# Side-chain swaps in a minibinder against a SUI1 homolog

The starting design was a helical minibinder of 74 residues, modelled against the protein translation factor SUI1 homolog from Saliceae.

Target sequence: MSEFDNAIPTAFDPFAEANAEDSGAGTKDYVHVRVQQRNGRKSLTTVQGLKKDYSYNKILKDLKKEFCCNGTVVQDPELGQVIQLQGDQRKNVSSFLVQAGIVKKENIKIHGF

Starting binder sequence: SKEEIKETVRRELGALLYLVIARKDKEALERAEMLKNNYYLIQKEYEEDDEMDDFLWDAMHYAQGLIDYVIDLQ

Computed backbone of the complex, before any changes:
């Protein structure tokens, strides 16, 4: 019904809750999900900023199993631990992290090309 | 050189596989993490070389597969 007809779609709505409530926060610890082109026709998705107390290898293993993709965890000199997944997995990863309670939807920033 | 790097990577992954087969699990996990990160750094140096990029990508994922395997055994 009501807010439920259109509700769950956003971390509260694309206008007020998702934007206004947090737009000024600035330097929150966001989880960044990016896609980038690896070479030619290949792309990869990176996940950066997960809390350090999580086991990145276990999260990666679940992601690979759920979405049938390859991946690895690497240590970036500037970004820290980064999960890399084959292909454009931005939507899949974002949904998984939210549903698993690992990250709140409003704390994920999805970057594209 | 690229060929020297490739040969070194192949030798290192072979040694890693040996640790896994010998059930030296702690050593295998530590070694695999170190190798993945080294290959990542080399891959960044060769980012415009598709052959090297693919080779190092495959090498990192091979090491990750061994990590996954060892974790499942525990």
């Amino acid at each position: 019904m009501s807010e439920f007809d259109n509700a769950i779609p956003t971390a509260f709505d694309p206008f007020a809750e998702a934007n206004a409530e947090d737009s000024g926060a600035g330097t929150k610890d966001y989880v960044h999900v990016r896609v980038q082109q690896r070479n030619g026709r290949k792309s990869l998705t990176t996940v950066q900023g997960l809390k350090k107390d999580y086991s990145y290898n276990k999260i990666l293993k679940d992601l690979k199993k759920e979405f049938c993709c390859n991946g690895t965890v690497v240590q970036d000199p500037e970004l820290g631990q980064v999960i890399q997944l084959q292909g454009d997995q931005r939507k899949n990863v974002s949904s998984f992290l939210v549903q698993a309670g690992i990250v709140k939807k409003e704390n994920i920033k999805i970057h594209g090309f | 050189s690229k060929e020297e790097i490739k040969e070194t990577v192949r030798r290192e992954l072979g040694a890693l596989l040996y640790l896994v087969i010998a059930r030296k699990d702690k050593e295998a996990l530590e070694r695999a993490e170190m190798l993945k990160n080294n290959y990542y750094l080399i891959q960044k140096e060769y980012e415009e070389d598709d052959e090297m990029d693919d080779f190092l990508w495959d090498a990192m994922h091979y090491a990750q597969g061994l990590i996954d395997y060892v974790i499942d055994l525990q």

All structures and outcomes were computed rather than measured, with the effect of each swap inferred from a predicted complex.

The binder presented its second and third helices to the target. Helix 2 followed the strand from target V73 to Q75 and the loop beyond it. Binder K36 and N37 hydrogen bonded to the strand's backbone, Y40 and K44 engaged target D76, and L41 rested on target P77. Binder E33 reached target N57 on a neighboring helix.

Helix 3 began with acidic residues, D50, D53 and D54, facing the loop that holds target R38, N39 and K42. Further along, binder W57 lay against target R38, L44 and Q86, while H61 and Q64 met the stretch from target N70 to V73. Binder D68 and D72 paired with target K64 and K61, respectively.

Each mutant carried one swap and was compared with the parent sequence, meaning the best design up to that point.

## 1. I67->N

I67->N was predicted to be roughly neutral for binding. The isoleucine on binder helix 3 had only grazed target N57, and the asparagine did likewise. The hydrogen bond from binder E33 to target N57 disappeared without evident cost. This peripheral position apparently tolerated a small polar group, and the starting design remained the parent sequence.

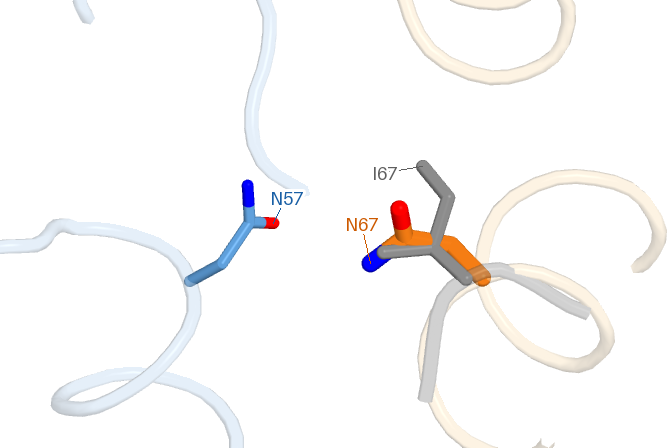
I67->N beside target N57, with the old side chain in gray, the new one in orange and target residues in blue. Here and below, any dashes link polar atoms that lie close in one sampled model; the text goes by what most predictions agree on, which may be fewer bonds.

## 2. Q64->L

The takeaway for Q64->L was that predicted binding deteriorated sharply. Binder Q64, on helix 3, had hydrogen bonded to target N57, T72 and the V73 backbone while packing against L60 and T72. With leucine, the complex could not be modelled reliably. Leucine offers hydrophobic surface but no polar group, so the amide's hydrogen bonds were probably needed here. Q64 was retained.

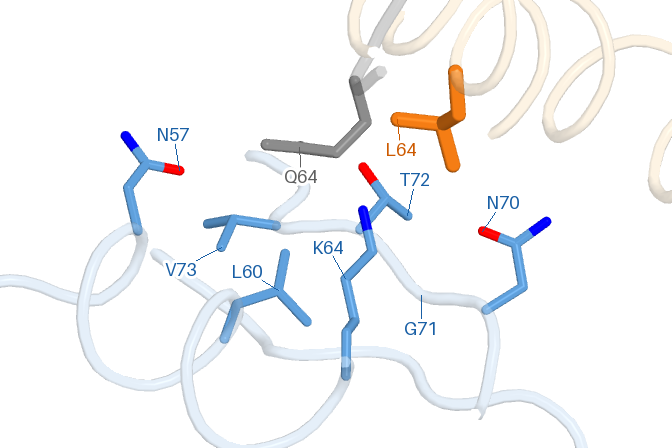
Q64->L with target N57, L60, K64 and the stretch from N70 to V73.

## 3. E33->Y

After E33->Y, the predicted affinity for the target was much lower. The glutamate on binder helix 2 had hydrogen bonded to target N57, whereas the tyrosine mutant had no dependable placement on the target. Mutant 1 had lost the same bond harmlessly, so its absence was an insufficient explanation. The bulky ring or the missing negative charge may have mattered more. The swap was discarded.

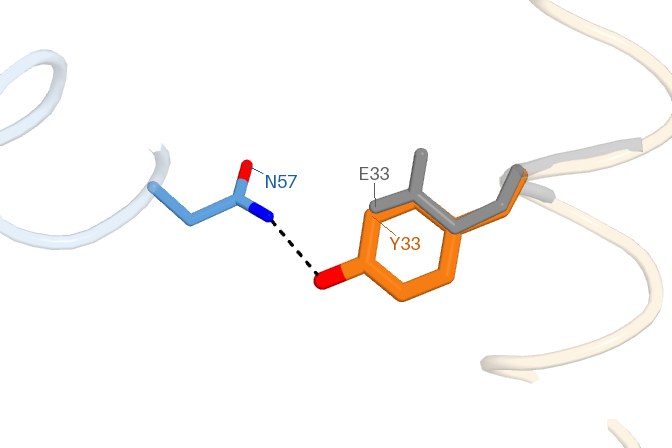
E33->Y near target N57.

## 4. K36->R

In a word, the prediction for K36->R was better. The lysine on binder helix 2 had hydrogen bonded to the backbone of target V73. Arginine preserved that bond, packed against V73 and also hydrogen bonded to target N57, while binder Y40 gained contact with target Q75. The broad guanidinium group, which can donate hydrogen bonds in several directions, plausibly suited the space between the target's strand and helix. This mutant became the parent sequence.

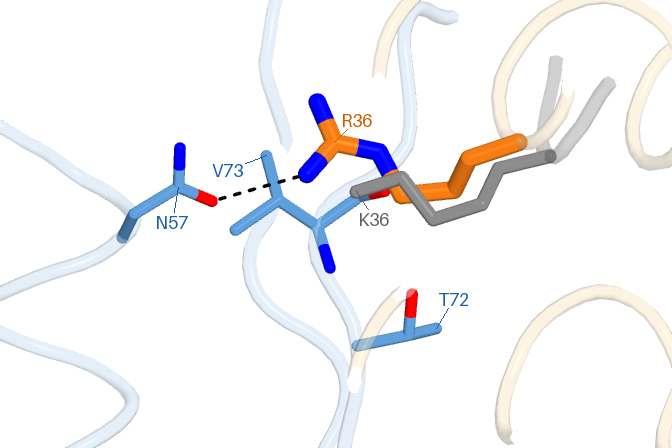
K36->R with target N57, T72 and V73.

## 5. I71->E

The I71->E mutant looked like a step backward in predicted binding. In the parent sequence, I71 near the end of binder helix 3 packed against target K61. Glutamate formed no salt bridge with that lysine and merely brushed target N57, and binder D72 also lost its packing on K61. Nonpolar contact with the lysine's long stem may have been more useful than another nearby acid. I71 was kept.

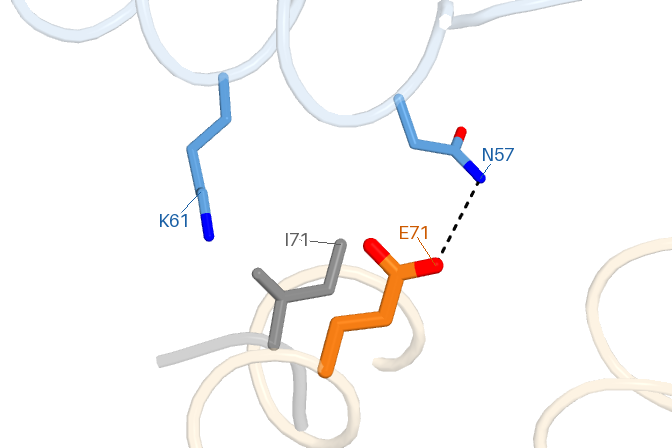
I71->E with target N57 and K61.

## 6. Q64->E

Q64->E was predicted to be strongly unfavorable for binding. Glutamate still packed against target L60 and T72 and hydrogen bonded to T72, but the glutamine's bonds to target N57 and the V73 backbone were gone. Binder Y40, H61 and D72 also lost packing on target Q75, T72 and K61, respectively.

Glutamate has nearly the shape of glutamine, but its carboxylate cannot donate a hydrogen bond. Together with the leucine mutant, this suggested that the site needed an amide able both to donate and to accept. The parent sequence was unchanged.

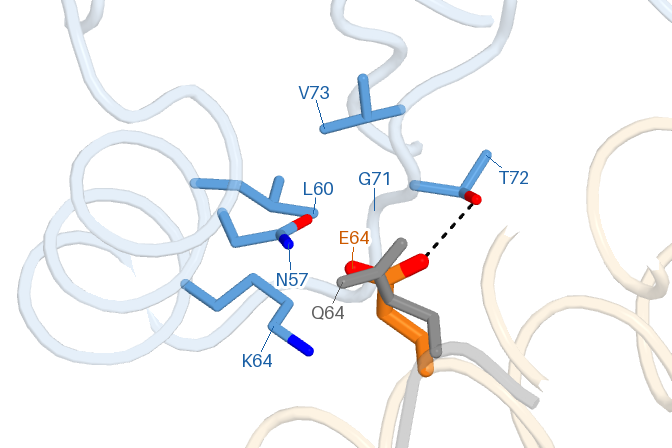
Q64->E with target N57, L60, K64, G71, T72 and V73.

## 7. E33->N

For E33->N, the finding was that computed binding deteriorated greatly. The shorter asparagine on binder helix 2 scarcely reached target N57, to which the glutamate had hydrogen bonded. That small change in contacts did not explain so large an effect. Because tyrosine and asparagine both removed a negative charge, the charge itself may have been important. E33 stayed.

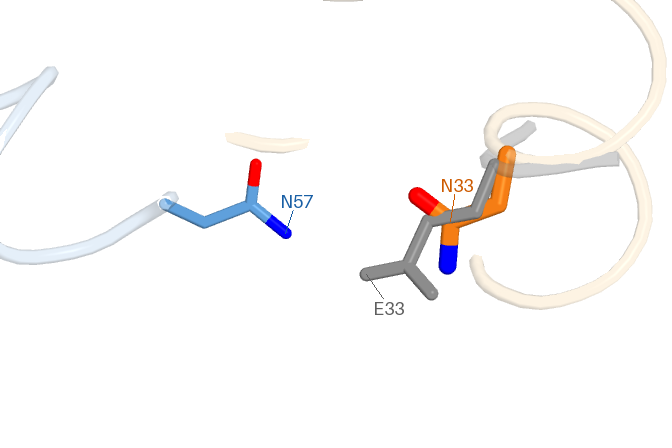
E33->N beside target N57.

## 8. I67->M

After I67->M, the modelled affinity was lower. Binder I67 packed against target N57 in this parent sequence, but methionine made only glancing contact, and binder E33 lost its hydrogen bond to the same residue. Since the compact asparagine had been tolerated earlier, the longer, more flexible side chain may have fitted this edge of the interface poorly. The swap was not carried forward.

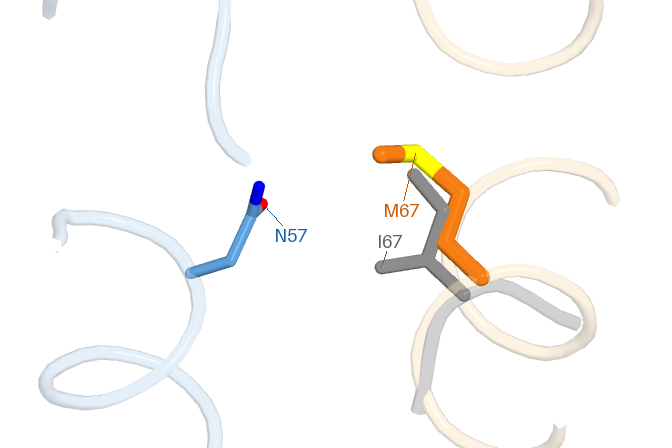
I67->M beside target N57.

## 9. R36->F

Summed up briefly, the prediction for R36->F was far worse. Binder R36 had packed against target V73 and hydrogen bonded to its backbone and to target N57. Phenylalanine yielded no trustworthy model of the complex. A rigid, nonpolar ring was probably hard to accommodate against the polar backbone that both lysine and arginine had reached. R36 was retained.

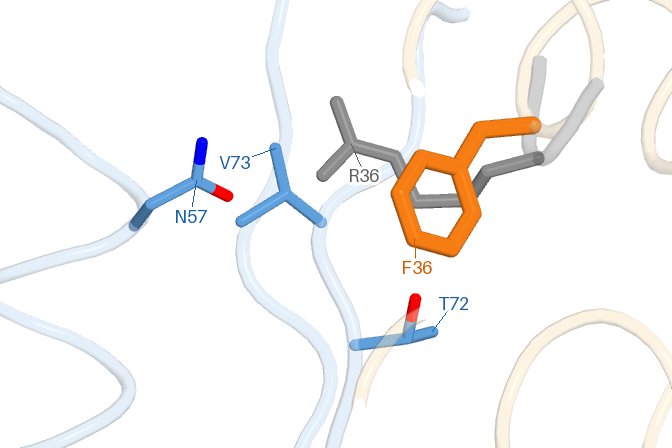
R36->F with target N57, T72 and V73, the mutant overlaid on the pose of the parent sequence.

## 10. Q43->M

The Q43->M mutant appeared to be a setback for predicted binding. Q43 on binder helix 2 lay at the fringe of target R38, and methionine had no consistent contact with the target. Binder D54 gained a salt bridge to target R41 but lost its hydrogen bond to N39 and its salt bridge to K42. The cost may have come from this rearrangement, although the contacts did not show how the swap caused it. Q43 was kept.

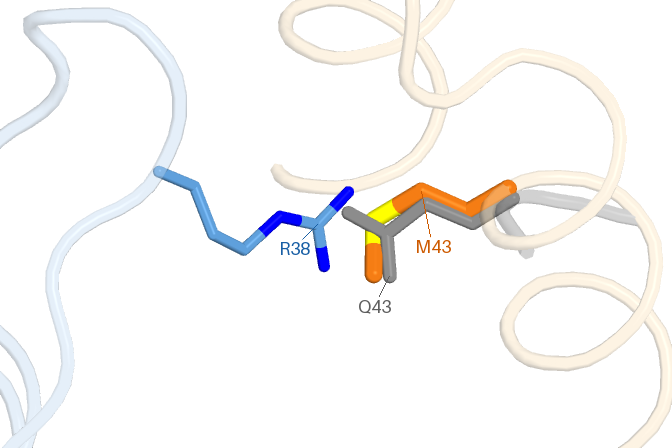
Q43->M near target R38.

## 11. D68->Q

D68->Q was computed to be unfavorable for binding. The aspartate on binder helix 3 had packed against target K61 and formed a salt bridge with target K64, and the neutral glutamine kept only the packing. Nearby, binder I71 replaced I67 against target N57, and binder D72 lost its packing on K61. The lysine-rich target helix appeared to prefer a negative charge opposite it, and the swap was dropped.

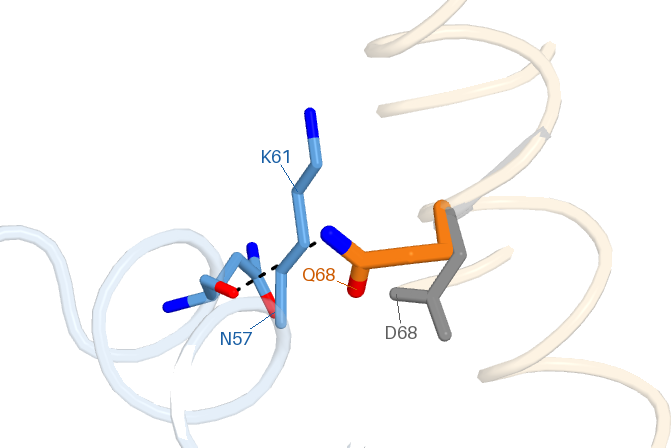
D68->Q with target N57 and K61, the parent binder overlaid on the mutant's pose.

## 12. Y40->T

The conclusion for Y40->T was that predicted binding deteriorated severely. The tyrosine on binder helix 2 had lain across target V74, Q75 and D76 and hydrogen bonded to D76. Threonine reached only V74. Binder L41 also lost target P77, and binder Q64 lost its bond to the target V73 backbone. Threonine has a hydroxyl but lacks the ring's reach and surface, which probably helped seat both helices. Y40 remained.

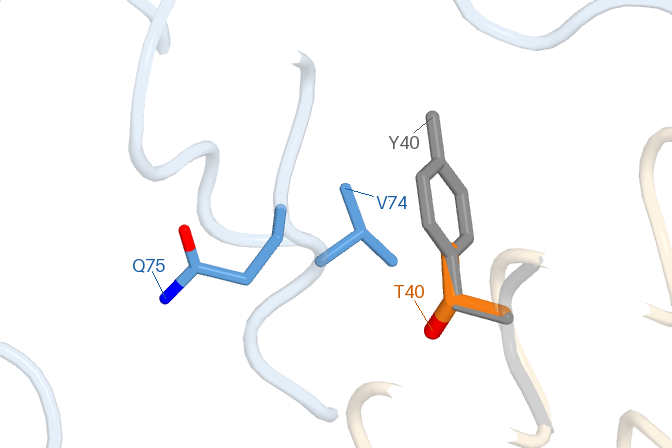
Y40->T with target V74 and Q75, the parent binder overlaid on the mutant's pose.

## 13. R36->A

After R36->A, the predicted affinity was about the same. Alanine gave up the arginine's contacts with target N57 and V73 and only skimmed V74. Binder E33 and I67 also lost their contacts with target N57, and binder Q64 lost its hydrogen bond to target T72.

The contacts did not explain this tolerance, and the result cast doubt on the arginine's added bond as the reason for its advantage over lysine. Phenylalanine's effect now looked more like a matter of bulk than of missing bonds. The parent sequence kept R36.

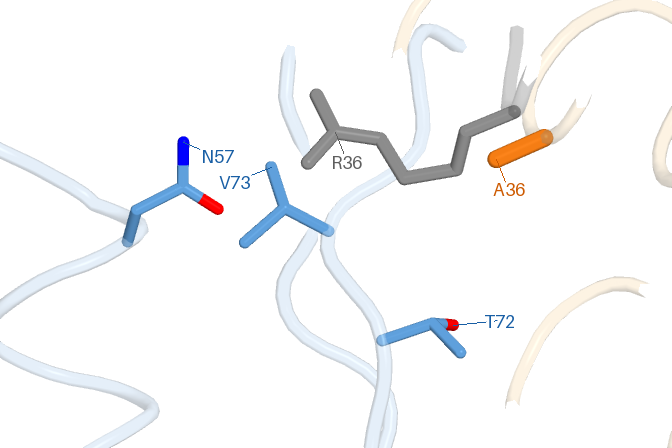
R36->A with target N57, T72 and V73.

## 14. D68->W

Put briefly, D68->W was predicted to be much worse. Binder D68 had sat against target K61 and paired with target K64, whereas no convincing bound arrangement emerged with tryptophan. Like glutamine, tryptophan removed the charge, and its large ring may also have crowded the target helix, which would account for the heavier penalty. The swap was rejected.

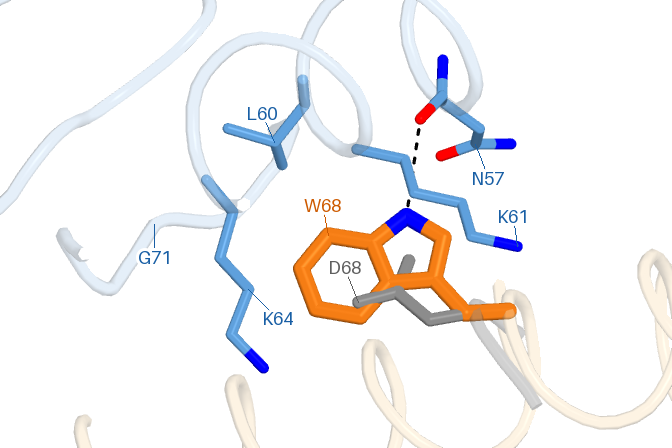
D68->W with target N57, L60, K61, K64 and G71.

## 15. K44->R

The K44->R mutant looked essentially unchanged in predicted binding. Lysine and arginine at this position on binder helix 2 both formed a salt bridge with target D76. Either long, positively charged side chain seemed adequate for that acidic loop residue, and the parent sequence kept K44.

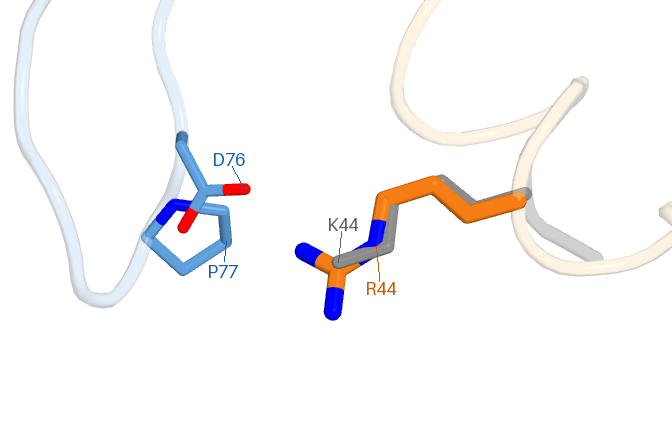
K44->R with target D76 and P77.

## 16. I67->T

I67->T was predicted to be favorable for binding. Threonine made only slight contact with target N57, where the isoleucine had packed, and binder I71 now packed against N57 instead. Binder E33 and R36 lost their hydrogen bonds to N57, and R36 no longer packed against target V73.

These mostly lost contacts did not account for the gain. With asparagine neutral and methionine unfavorable, a short side chain may simply have left more room for the helix to settle. This mutant, carrying R36 and T67, became the parent sequence.

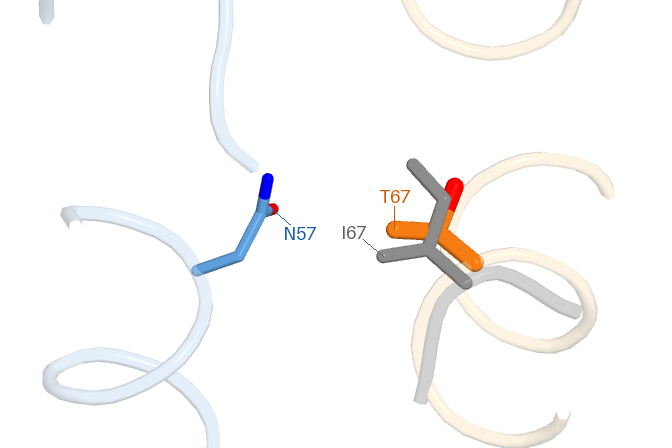
I67->T beside target N57.

## 17. H61->V

The result for H61->V was that modelled binding improved. The histidine on binder helix 3 had packed against target N70 and G71 and hydrogen bonded to the G71 backbone. Valine touched only N70, but binder W57, one helical turn away, gained packing on target N70, G71 and Q84. Binder Y40 lost contact with target Q75. The smaller side chain probably let the tryptophan lie more fully against the target, outweighing the lost bond. V61 joined R36 and T67 in the parent sequence.

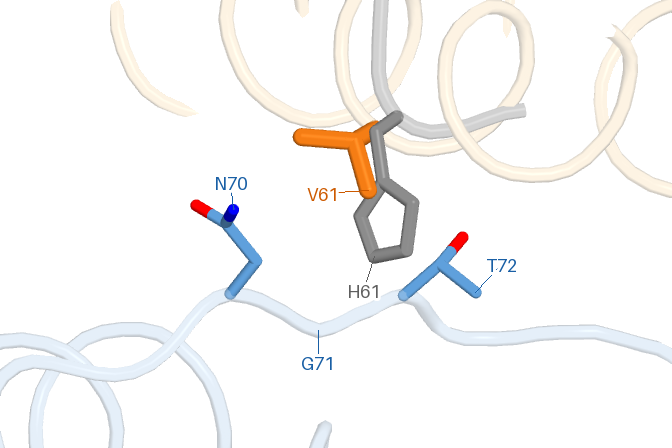
H61->V with target N70, G71 and T72.

## 18. D54->E

After D54->E, the expected affinity was about the same. The aspartate on binder helix 3 had formed salt bridges with target R38 and K42 and a hydrogen bond with N39. Glutamate only brushed N39 and K42, while binder Y40 regained target Q75. Keeping a negative charge near this basic loop may have mattered more than the exact pairings, although no uncharged replacement was tested. D54 was retained.

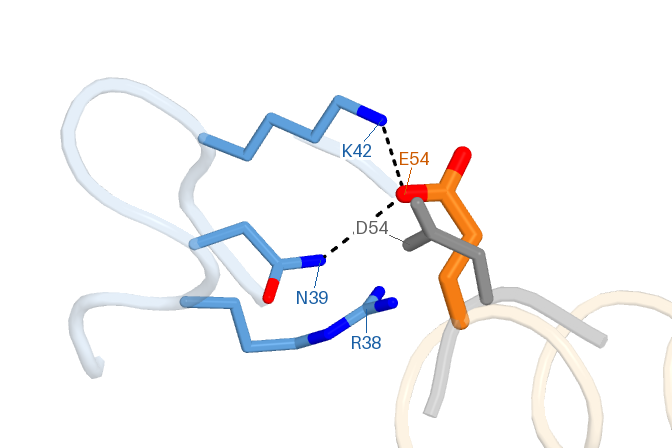
D54->E with target R38, N39 and K42.

## Final design and what the target wants

The best design was mutant 17, which combined K36->R, I67->T and H61->V. Its interface was modelled with confidence, and its predicted binding was far better than that of the starting design.

Final binder sequence: SKEEIKETVRRELGALLYLVIARKDKEALERAEMLRNNYYLIQKEYEEDDEMDDFLWDAMVYAQGLTDYVIDLQ

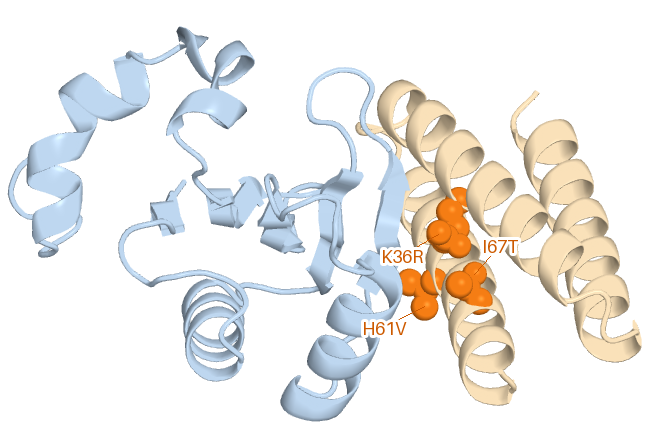
The final complex, with the target in pale blue, the binder in pale orange and side chains that differ from the start as orange spheres.

At the center of the interface, the predictions favored an amide at binder position 64, bonding to target N57, T72 and the V73 backbone, and a tyrosine at position 40, covering target V74 and bonding to D76. Binder W57 packed broadly, apparently helped by a compact valine at 61. W57 itself was never swapped, nor were binder N37 and L41 against target Q75 and P77.

Around this center, the predictions favored complementary charges. Binder D68 and the untested D72 faced target K64 and K61, acids at binder 53 and 54 faced the target R38 loop, and either lysine or arginine at binder 44 served target D76. Glutamate at binder 33 and glutamine at 43 were preferred to their replacements, despite having little direct contact. Threonine suited binder position 67 and isoleucine suited 71, while 36 accepted arginine or alanine.

The predictions argued against large aromatic rings at binder positions 33, 36 and 68, against removing the charge at 33 or 68, and against shrinking Y40. They also disfavored leucine or glutamate at 64, methionine at 43 or 67, and an acid at 71.